An aspartate in a loop just past the end of a helix marks this site on a DUF3151 domain-containing protein from Corynebacterium. More acidic residues lie beside it, along with a patch of alanine, leucine and methionine. The binder is a nanobody, numbered sequentially along its chain. No design here has been made or assayed; structures and outcomes alike are computed.

Target: MKFDDMLAPPPVHLPEDPAEGKDLLDRETALSHPDSPAVWAARAADELTDGDVLIAYAYARTGYHRSLDRLRANGWKGWGPVPGNHAPNRGVLKAIAMLALASKAIGDTGEYDRCRQMLSDADPESVDKLL

Starting nanobody: QVQLQESGGGLVQPGGSLRLSCAASGFPIRKHYMNWVRQAPGEGREWVSSIYRRGIKIYYADSVKGRFTIARDNVKNTLYLLMDSLKSDDTAVYYCARVIIYGNPENQEVYSWGQGTQVTVSS

A model of the two together, with the target as the first chain:
Amino acid sequence: MKFDDMLAPPPVHLPEDPAEGKDLLDRETALSHPDSPAVWAARAADELTDGDVLIAYAYARTGYHRSLDRLRANGWKGWGPVPGNHAPNRGVLKAIAMLALASKAIGDTGEYDRCRQMLSDADPESVDKLL
Amino acid sequence: QVQLQESGGGLVQPGGSLRLSCAASGFPIRKHYMNWVRQAPGEGREWVSSIYRRGIKIYYADSVKGRFTIARDNVKNTLYLLMDSLKSDDTAVYYCARVIIYGNPENQEVYSWGQGTQVTVSS
Repeated sequence: MKFDDMLAPPPVHLPEDPAEGKDLLDRETALSHPDSPAVWAARAADELTDGDVLIAYAYARTGYHRSLDRLRANGWKGWGPVPGNHAPNRGVLKAIAMLALASKAIGDTGEYDRCRQMLSDADPESVDKLL
Repeated sequence: QVQLQESGGGLVQPGGSLRLSCAASGFPIRKHYMNWVRQAPGEGREWVSSIYRRGIKIYYADSVKGRFTIARDNVKNTLYLLMDSLKSDDTAVYYCARVIIYGNPENQEVYSWGQGTQVTVSS
């Protein structure tokens, strides 16, 4: 029996990110909303673009952990869809993707593969868009 | 509050020069991926130039390469676009913009735009 033959749990539809409408890269935004996956994903993306890959990894790991907190608090059962067409889900999807990219950047291919698979299971279109 | 204010546009003859400025407040420009974008009448927005936050990586659209120079002054918190050998095709409103790139370059999210400054090149 394949997993694709099973009924999936309902899609997770997160409420708005705690930092919605704020400057995601501002120090005060992170201090006020450390639970925001979007804040840490943005900081990780910025370091991956033109910065320090170890700092990017630390930010991405934080965003990933906060993503798990939000998913579990909002009905995620450890698997099932987290659709990217629901805009409030995108911070979590970005955080997972940034951990994949940061892991790849530091040479942790096992962690990259795990994060890529998690992203694919959550929202396959996000793999192509973010990785 | 993040604000970007462009200035330095005007009317200039073909072959002329202008220096555009973008005064930033609410954030230090040295820490961000900064861009110049332009919009000609009836056209979509066209990327012109980028400077990465450390200032090492600088990029230009093919249409302006060799004629335009992006620069910044971290003390004045100001981004510049030095435009030489201006052509009528350069007529546009010029904006500075702050963006974040999420992995794939086509996933740029524009964080803030300035109000724009008009550049008109005519004989």

That aspartate is target Asp50, met by CDR2 residues Tyr52, Arg53 and Arg54. CDR3 covers the nonpolar patch and forms salt bridges with target Asp23 and Lys94. Each round alters the parent, the best design so far.

## Round 1: CDR2 and position 104

p.Tyr52Ser+p.Arg53Lys+p.Asn104Thr ranks level with the parent, which stays. Ser52 gives up the tyrosine's packing against target Thr49 and Asp50, and Lys53 pairs with target Asp46 but no longer Glu47. Position 104 loses only faint contact. Binder Ile101 settles onto target Thr49, which may offset the losses.

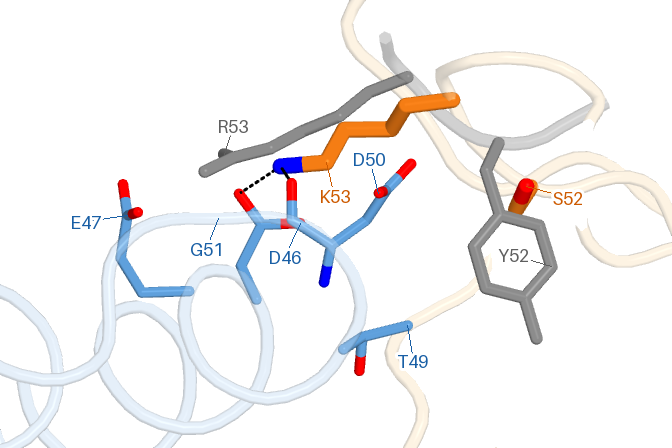
p.Arg53Lys and p.Tyr52Ser near target Asp46, Glu47 and Asp50, with old side chains gray, new ones orange and target residues blue. Each close-up shows one of several predicted models, with close polar atoms joined by dashes; the text follows the consensus of the predictions, so the two can differ.

## Round 2: Positions 31, 98 and 111

p.Lys31Ala+p.Arg98Tyr+p.Tyr111Phe is predicted to be harmful and is dropped. The variant cannot be placed reliably. In the parent, Arg98 forms a salt bridge with target Asp23, Tyr111 hydrogen-bonds to the backbone of target Leu24, and Lys31 has no steady partner. Losing the charge pair is a plausible cause, though it is not isolated.

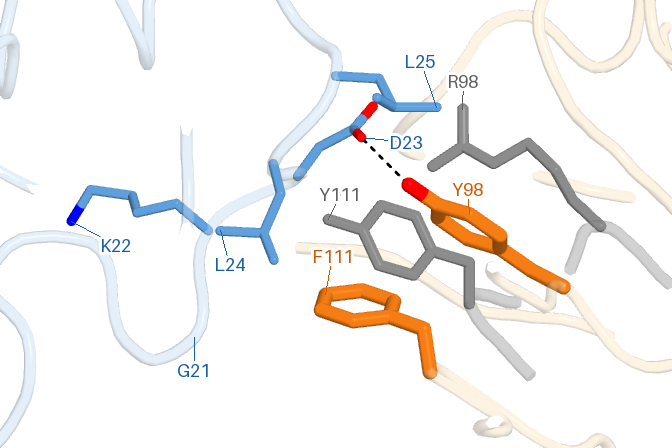
p.Tyr111Phe and p.Arg98Tyr beside target Asp23, Leu24 and Leu25.

## Round 3: Aliphatic residues in CDR3

p.Ile101Val+p.Tyr111Leu is predicted to be harmless but brings no gain, so the parent stays. Val101 grazes target Ala45 and Thr49, as isoleucine does. Leu111 lacks the tyrosine's hydrogen bond yet rests on target Leu24 and Leu25, while binder His32 loses its packing on Leu25. Nonpolar contact seems sufficient at 111.

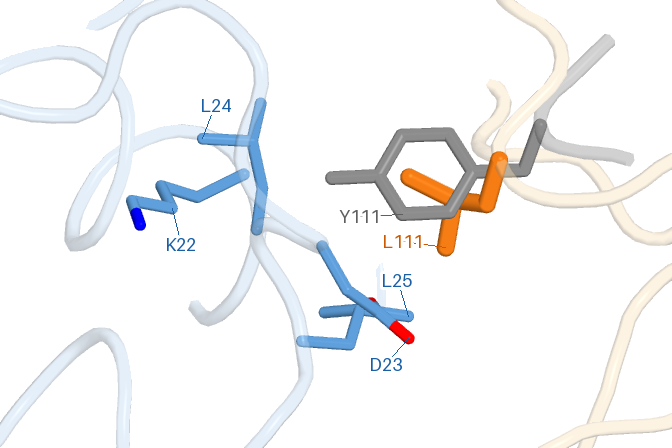
p.Tyr111Leu next to target Asp23, Leu24 and Leu25.

## Round 4: Acids and a serine in CDR3

With p.Arg98Glu+p.Ile101Asp+p.Gly103Ser, the modelled interaction gets much weaker, and the parent stays. No dependable pose emerges. Glu98 would presumably repel target Asp23, the arginine's partner, while Asp101 would bring charge near target Ala45 and Thr49. Ser103 adds bulk where glycine skims target Met98, Leu101 and Leu130.

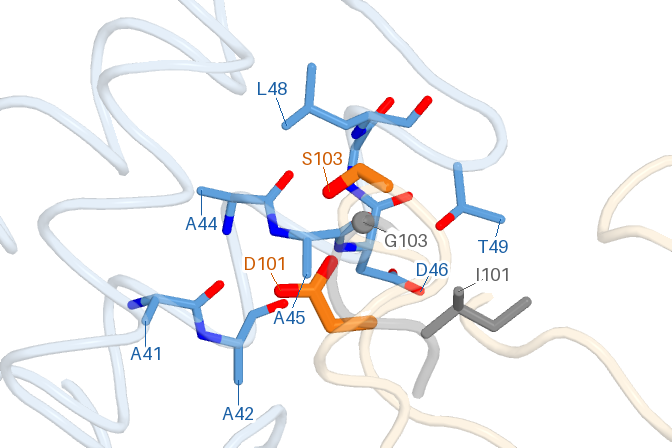
p.Gly103Ser and p.Ile101Asp laid onto the parent's pose, with target Ala42, Ala45 and Thr49.

## Round 5: Serine at 54

p.Arg54Ser ranks higher and becomes the parent. Arg54 lies against target Asp50 and shares backbone hydrogen bonds with it, whereas Ser54 makes no steady contact. Binder His32 also eases off target Leu25. These losses do not explain the improvement.

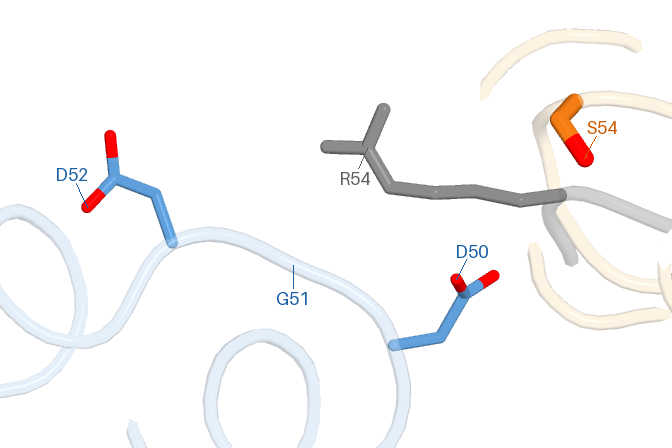
p.Arg54Ser beside target Asp50, Gly51 and Asp52.

## Round 6: Positions 52, 103 and 111

p.Tyr52Arg+p.Gly103Ile+p.Tyr111Gln is far inferior by the score and is discarded. Its placement is uncertain. The changes remove rings that lie against target Asp50, Asp23 and Leu24, but both tyrosines have already been replaced without penalty. That casts suspicion on Ile103, which may not fit the glycine's space, without clearing the new polar residues.

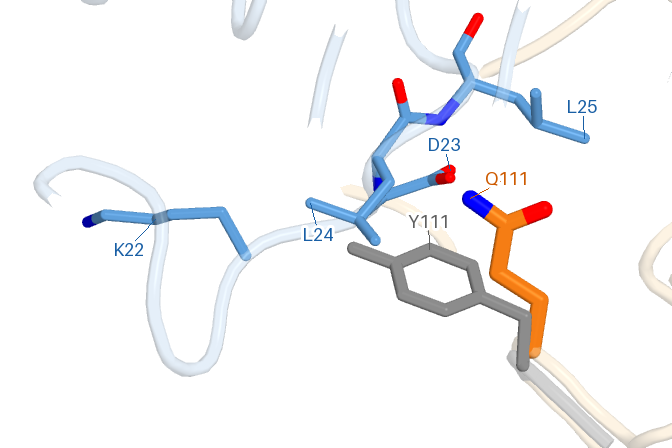
p.Tyr111Gln overlaid on the parent's pose, near target Asp23 and Leu24.

## Round 7: Histidine at 53

p.Arg53His is predicted to destabilize the complex and is not kept. His53 preserves the contacts with target Asp50 and hydrogen-bonds to Asp46, but the salt bridges to Asp46 and Glu47 disappear. Binder Ile100 also leaves target Ala42. Histidine, shorter and mostly uncharged, probably complements these acids poorly.

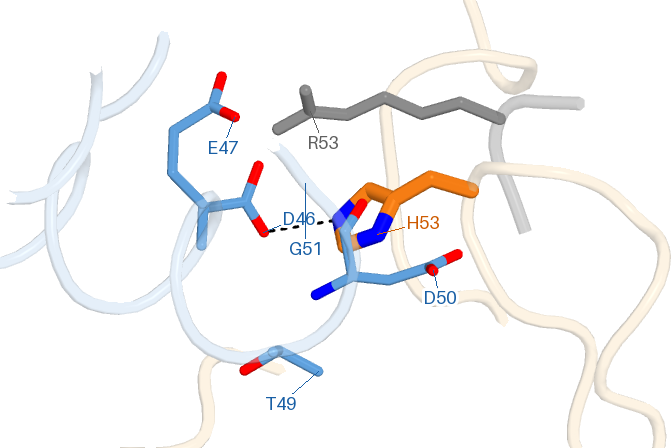
p.Arg53His facing target Asp46, Glu47 and Asp50.

## Round 8: Positions 32 and 102

p.His32Ile+p.Tyr102Arg ranks far lower, leaving the parent in place. The model finds no convincing arrangement. In the parent, His32 only brushes target Leu25, while Tyr102 nestles among target Ala41, Ala42, Ala45, Lys94 and Met98. A positive charge on that largely nonpolar surface, beside a lysine, is the likelier problem.

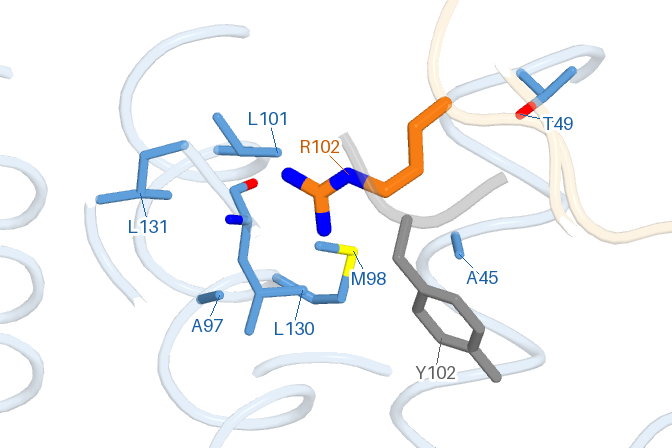
p.Tyr102Arg laid onto the parent's pose, with target Ala45, Met98 and Leu101.

## Round 9: CDR2 charges and position 107

p.Tyr52Arg+p.Arg53Asp+p.Asn107Val is predicted to be very harmful and is dropped. With no trustworthy pose, the parent offers the only clues. Asp53 would face target Asp46 and Glu47, probably turning attraction into repulsion. Val107 also lacks the amide that hydrogen-bonds to the backbone of target Lys129.

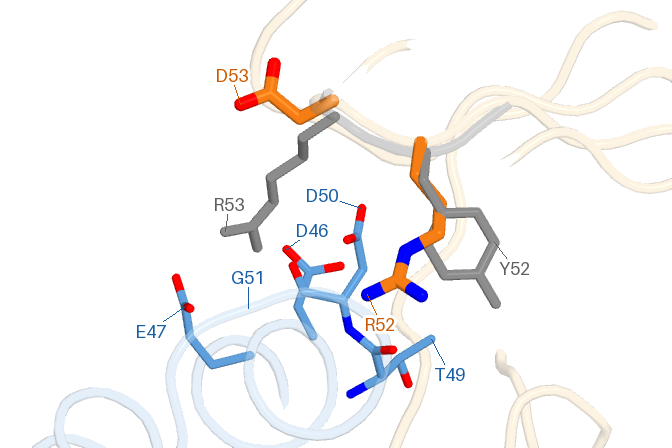
p.Arg53Asp and p.Tyr52Arg overlaid on the parent's pose, near target Asp46, Glu47 and Asp50.

## Round 10: Lysine at 53

p.Arg53Lys leaves the modelled interaction about the same, and the parent keeps its arginine. Lys53 retains the salt bridge to target Asp46 and the contacts with Asp50, though it misses Glu47. Set against histidine, this suggests that a long, positive side chain matters more than arginine's exact shape.

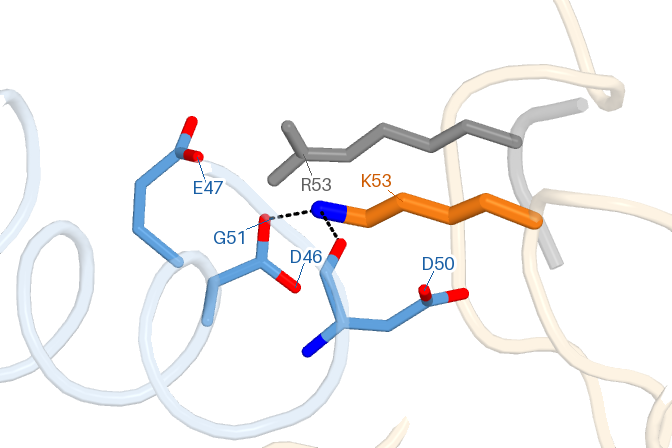
p.Arg53Lys beside target Asp46, Glu47 and Asp50.

## Round 11: Tyrosine at 100

By the score, p.Ile100Tyr is inferior, so isoleucine stays. Ile100 sits against target Leu25 and Ala42; tyrosine keeps Leu25 and hydrogen-bonds to the Leu24 backbone but abandons Ala42. Elsewhere, binder Ser54 gains a backbone hydrogen bond to target Asp50, while binder Arg53 loses target Glu47. The larger ring may shift how the nanobody sits.

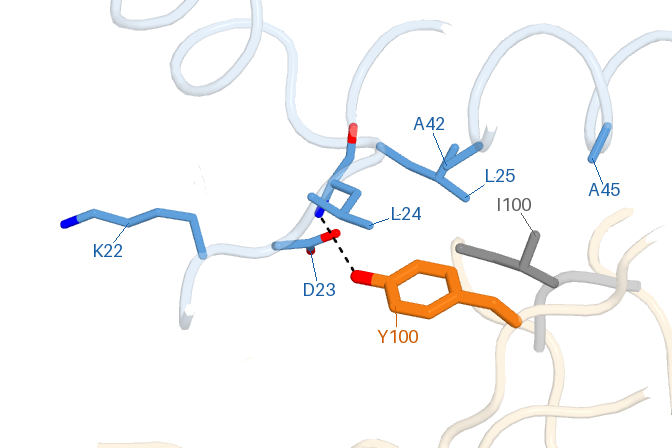
p.Ile100Tyr among target Leu24, Leu25 and Ala42.

## Round 12: Positions 52 and 103

p.Tyr52Met+p.Gly103Leu is predicted to destabilize the complex severely and is discarded. Its binding geometry is unresolved. Met52 replaces a ring lying on target Asp50, and Leu103 may crowd target Met98, Leu101 and Leu130. Every replacement of Gly103 accompanies a large drop, although always alongside other changes.

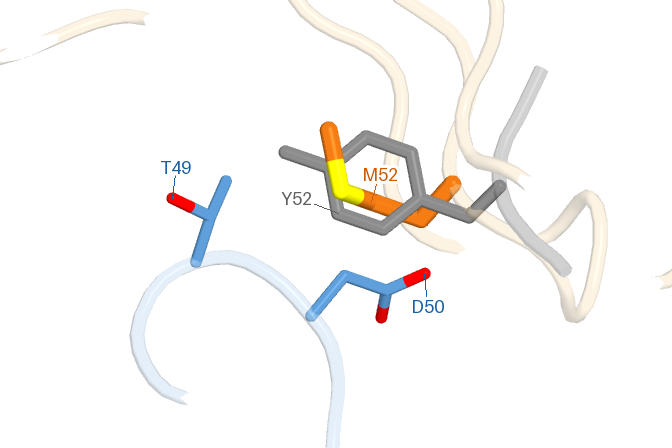
p.Tyr52Met next to target Thr49 and Asp50.

## Round 13: A change in each CDR

With p.Tyr33His+p.Arg53Lys+p.Asn104Thr, the modelled interaction gets stronger, and all three pass into the new parent. Tyr33 simply leans on target Thr49; His33 adds hydrogen bonds to the side chain and backbone of target Asp46. Lys53 pairs with target Asp46 and Glu47, and Thr104 stays peripheral. Binder Ser54 now hydrogen-bonds to target Asp50, and binder His32 returns to target Leu25. His33 is the likeliest contributor, given rounds 1 and 10, but is not tested alone.

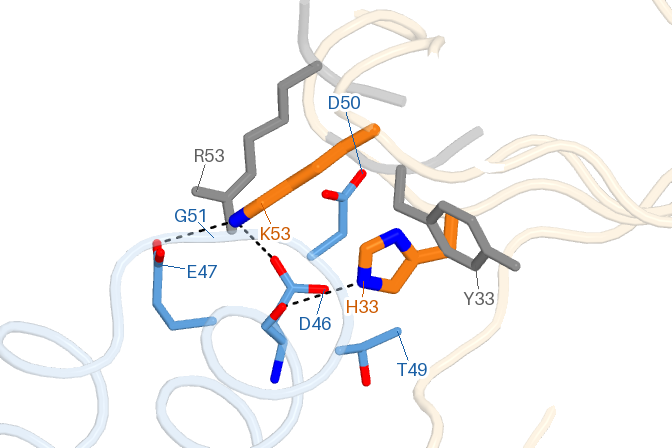
p.Arg53Lys and p.Tyr33His with target Asp46, Glu47, Thr49 and Asp50.

## Round 14: Positions 53 and 111

p.Lys53Arg+p.Tyr111Leu is predicted to be helpful and is carried forward. Arg53 keeps the salt bridges and restores a hydrogen bond to the backbone of target Asp50. Position 111 shifts from target Leu24 to Leu25, while binder Ile100 picks up Leu24. Both swaps look neutral in earlier backgrounds, so the gain may depend on context.

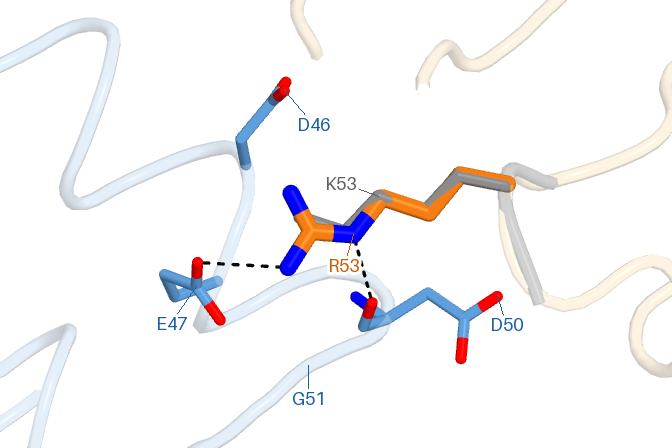
p.Lys53Arg facing target Asp46, Glu47 and Asp50.

## Round 15: Serine at 53, aspartate at 102

p.Arg53Ser+p.Tyr102Asp ranks far lower and is set aside. The nanobody has no well-defined position. Serine cannot form the salt bridges to target Asp46 and Glu47, and aspartate puts a small, charged group where the ring covers the target's alanines and Met98. Either could account for the fall.

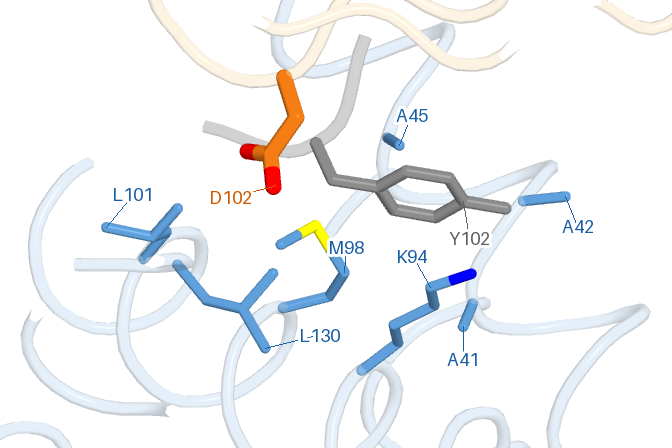
p.Tyr102Asp laid onto the parent's pose, near target Ala42, Lys94 and Met98.

## Round 16: Positions 52, 102 and 107

p.Tyr52Leu+p.Tyr102Asp+p.Asn107Tyr makes the modelled interaction much weaker, so the parent stands. Again the pose is unreliable. Asp102, shared with the previous round, is a natural suspect. However, the changes also replace the ring on target Thr49 and Asp50 and the amide bonded to target Lys129.

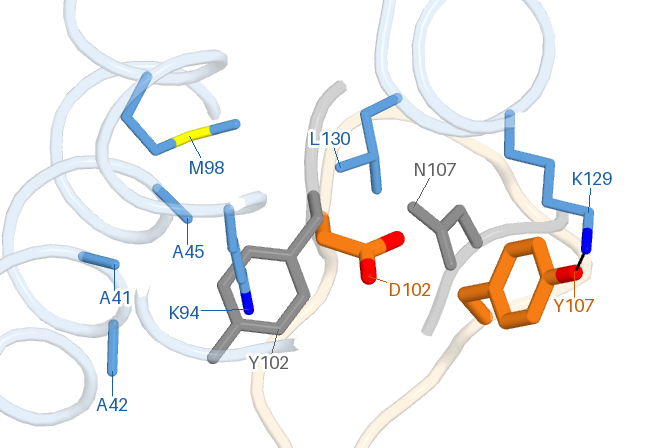
p.Tyr102Asp and p.Asn107Tyr with target Ala45, Met98, Lys129 and Leu130.

## Round 17: Leucines in CDR3

p.Ile101Leu+p.Asn107Leu is inferior by the score and is not adopted. Leu101 still touches target Thr49 but loses its backbone hydrogen bond there. Leu107 trades the hydrogen bond to target Lys129 for packing against Lys129 and Leu130, and the backbone of binder Arg53 releases target Asp50. Nonpolar contact apparently does not repay these losses.

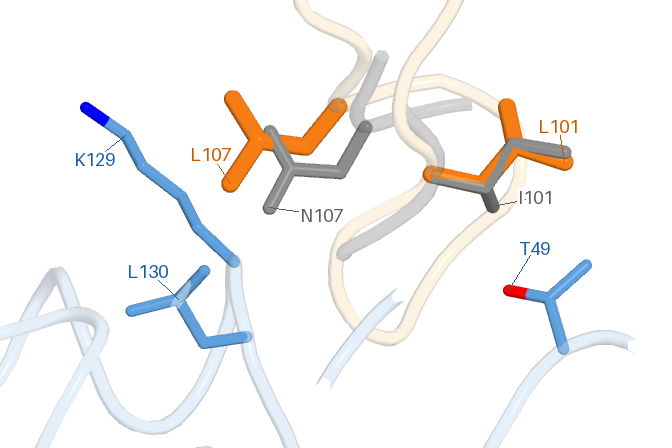
p.Ile101Leu and p.Asn107Leu beside target Thr49, Lys129 and Leu130.

## Round 18: Aromatics at 53 and 102

p.Arg53Tyr+p.Tyr102Phe is predicted to be very harmful, and the parent stays. Phe102 covers the same target residues as tyrosine. Tyr53 hydrogen-bonds to target Glu47 but forms no salt bridges, and binder His33 loses its bond to the backbone of target Asp46. The contacts point to the lost charge, although the missing hydroxyl at 102 may also matter.

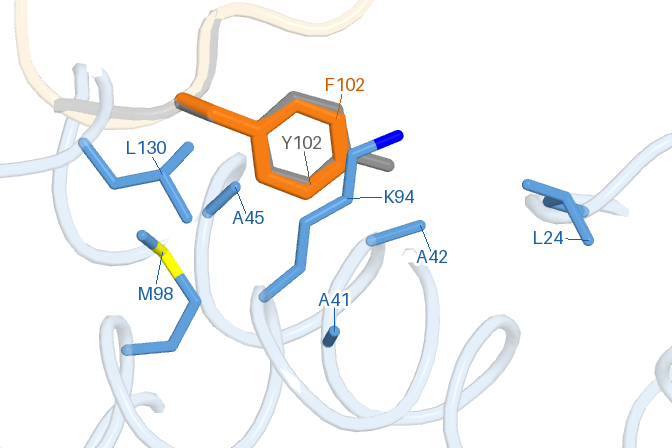
p.Tyr102Phe among target Ala41, Ala42, Ala45, Lys94 and Met98.

## The best design

The round 14 design is best overall, ranking far higher than the start, with a confidently predicted interface. Its net changes are p.Tyr33His+p.Arg54Ser+p.Asn104Thr+p.Tyr111Leu.

Final nanobody: QVQLQESGGGLVQPGGSLRLSCAASGFPIRKHHMNWVRQAPGEGREWVSSIYRSGIKIYYADSVKGRFTIARDNVKNTLYLLMDSLKSDDTAVYYCARVIIYGTPENQEVLSWGQGTQVTVSS

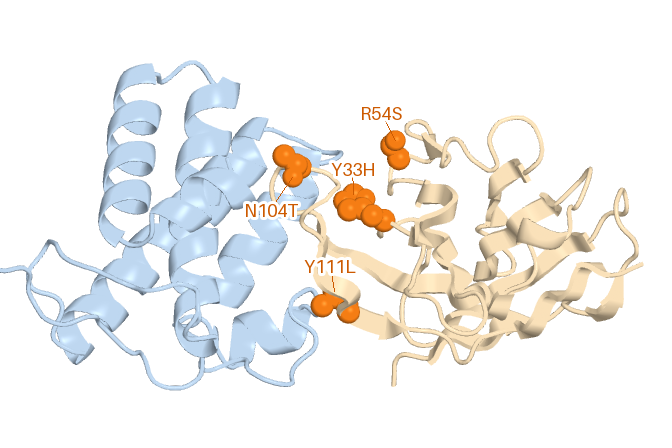
The final complex, with the target pale blue, the binder pale orange and side chains that differ from the start as orange spheres.

## What the predictions favor

Against target Asp46, Glu47 and Asp50, the predictions favor a long, positive side chain at binder position 53, either arginine or lysine. The best designs support it with a hydrogen-bonding histidine at 33, and serine is preferred to arginine at 54.

On the nonpolar patch, they favor binder Tyr102 over the target's alanines and Met98, with Ile100 and Leu111 against target Leu24 and Leu25. Around this core, binder Arg98 and Glu109 pair with target Asp23 and Lys94, while the binder's Ile101 backbone and Asn107 hydrogen-bond to target Thr49 and Lys129. Glu109 is never varied, and positions 52, 104 and 111 allow some latitude.

The predictions disfavor neutral or acidic residues at 53 and tyrosine at 100. On the evidence of combined changes only, they also argue against charge at 102, anything larger than glycine at 103, and giving up Arg98 or Asn107.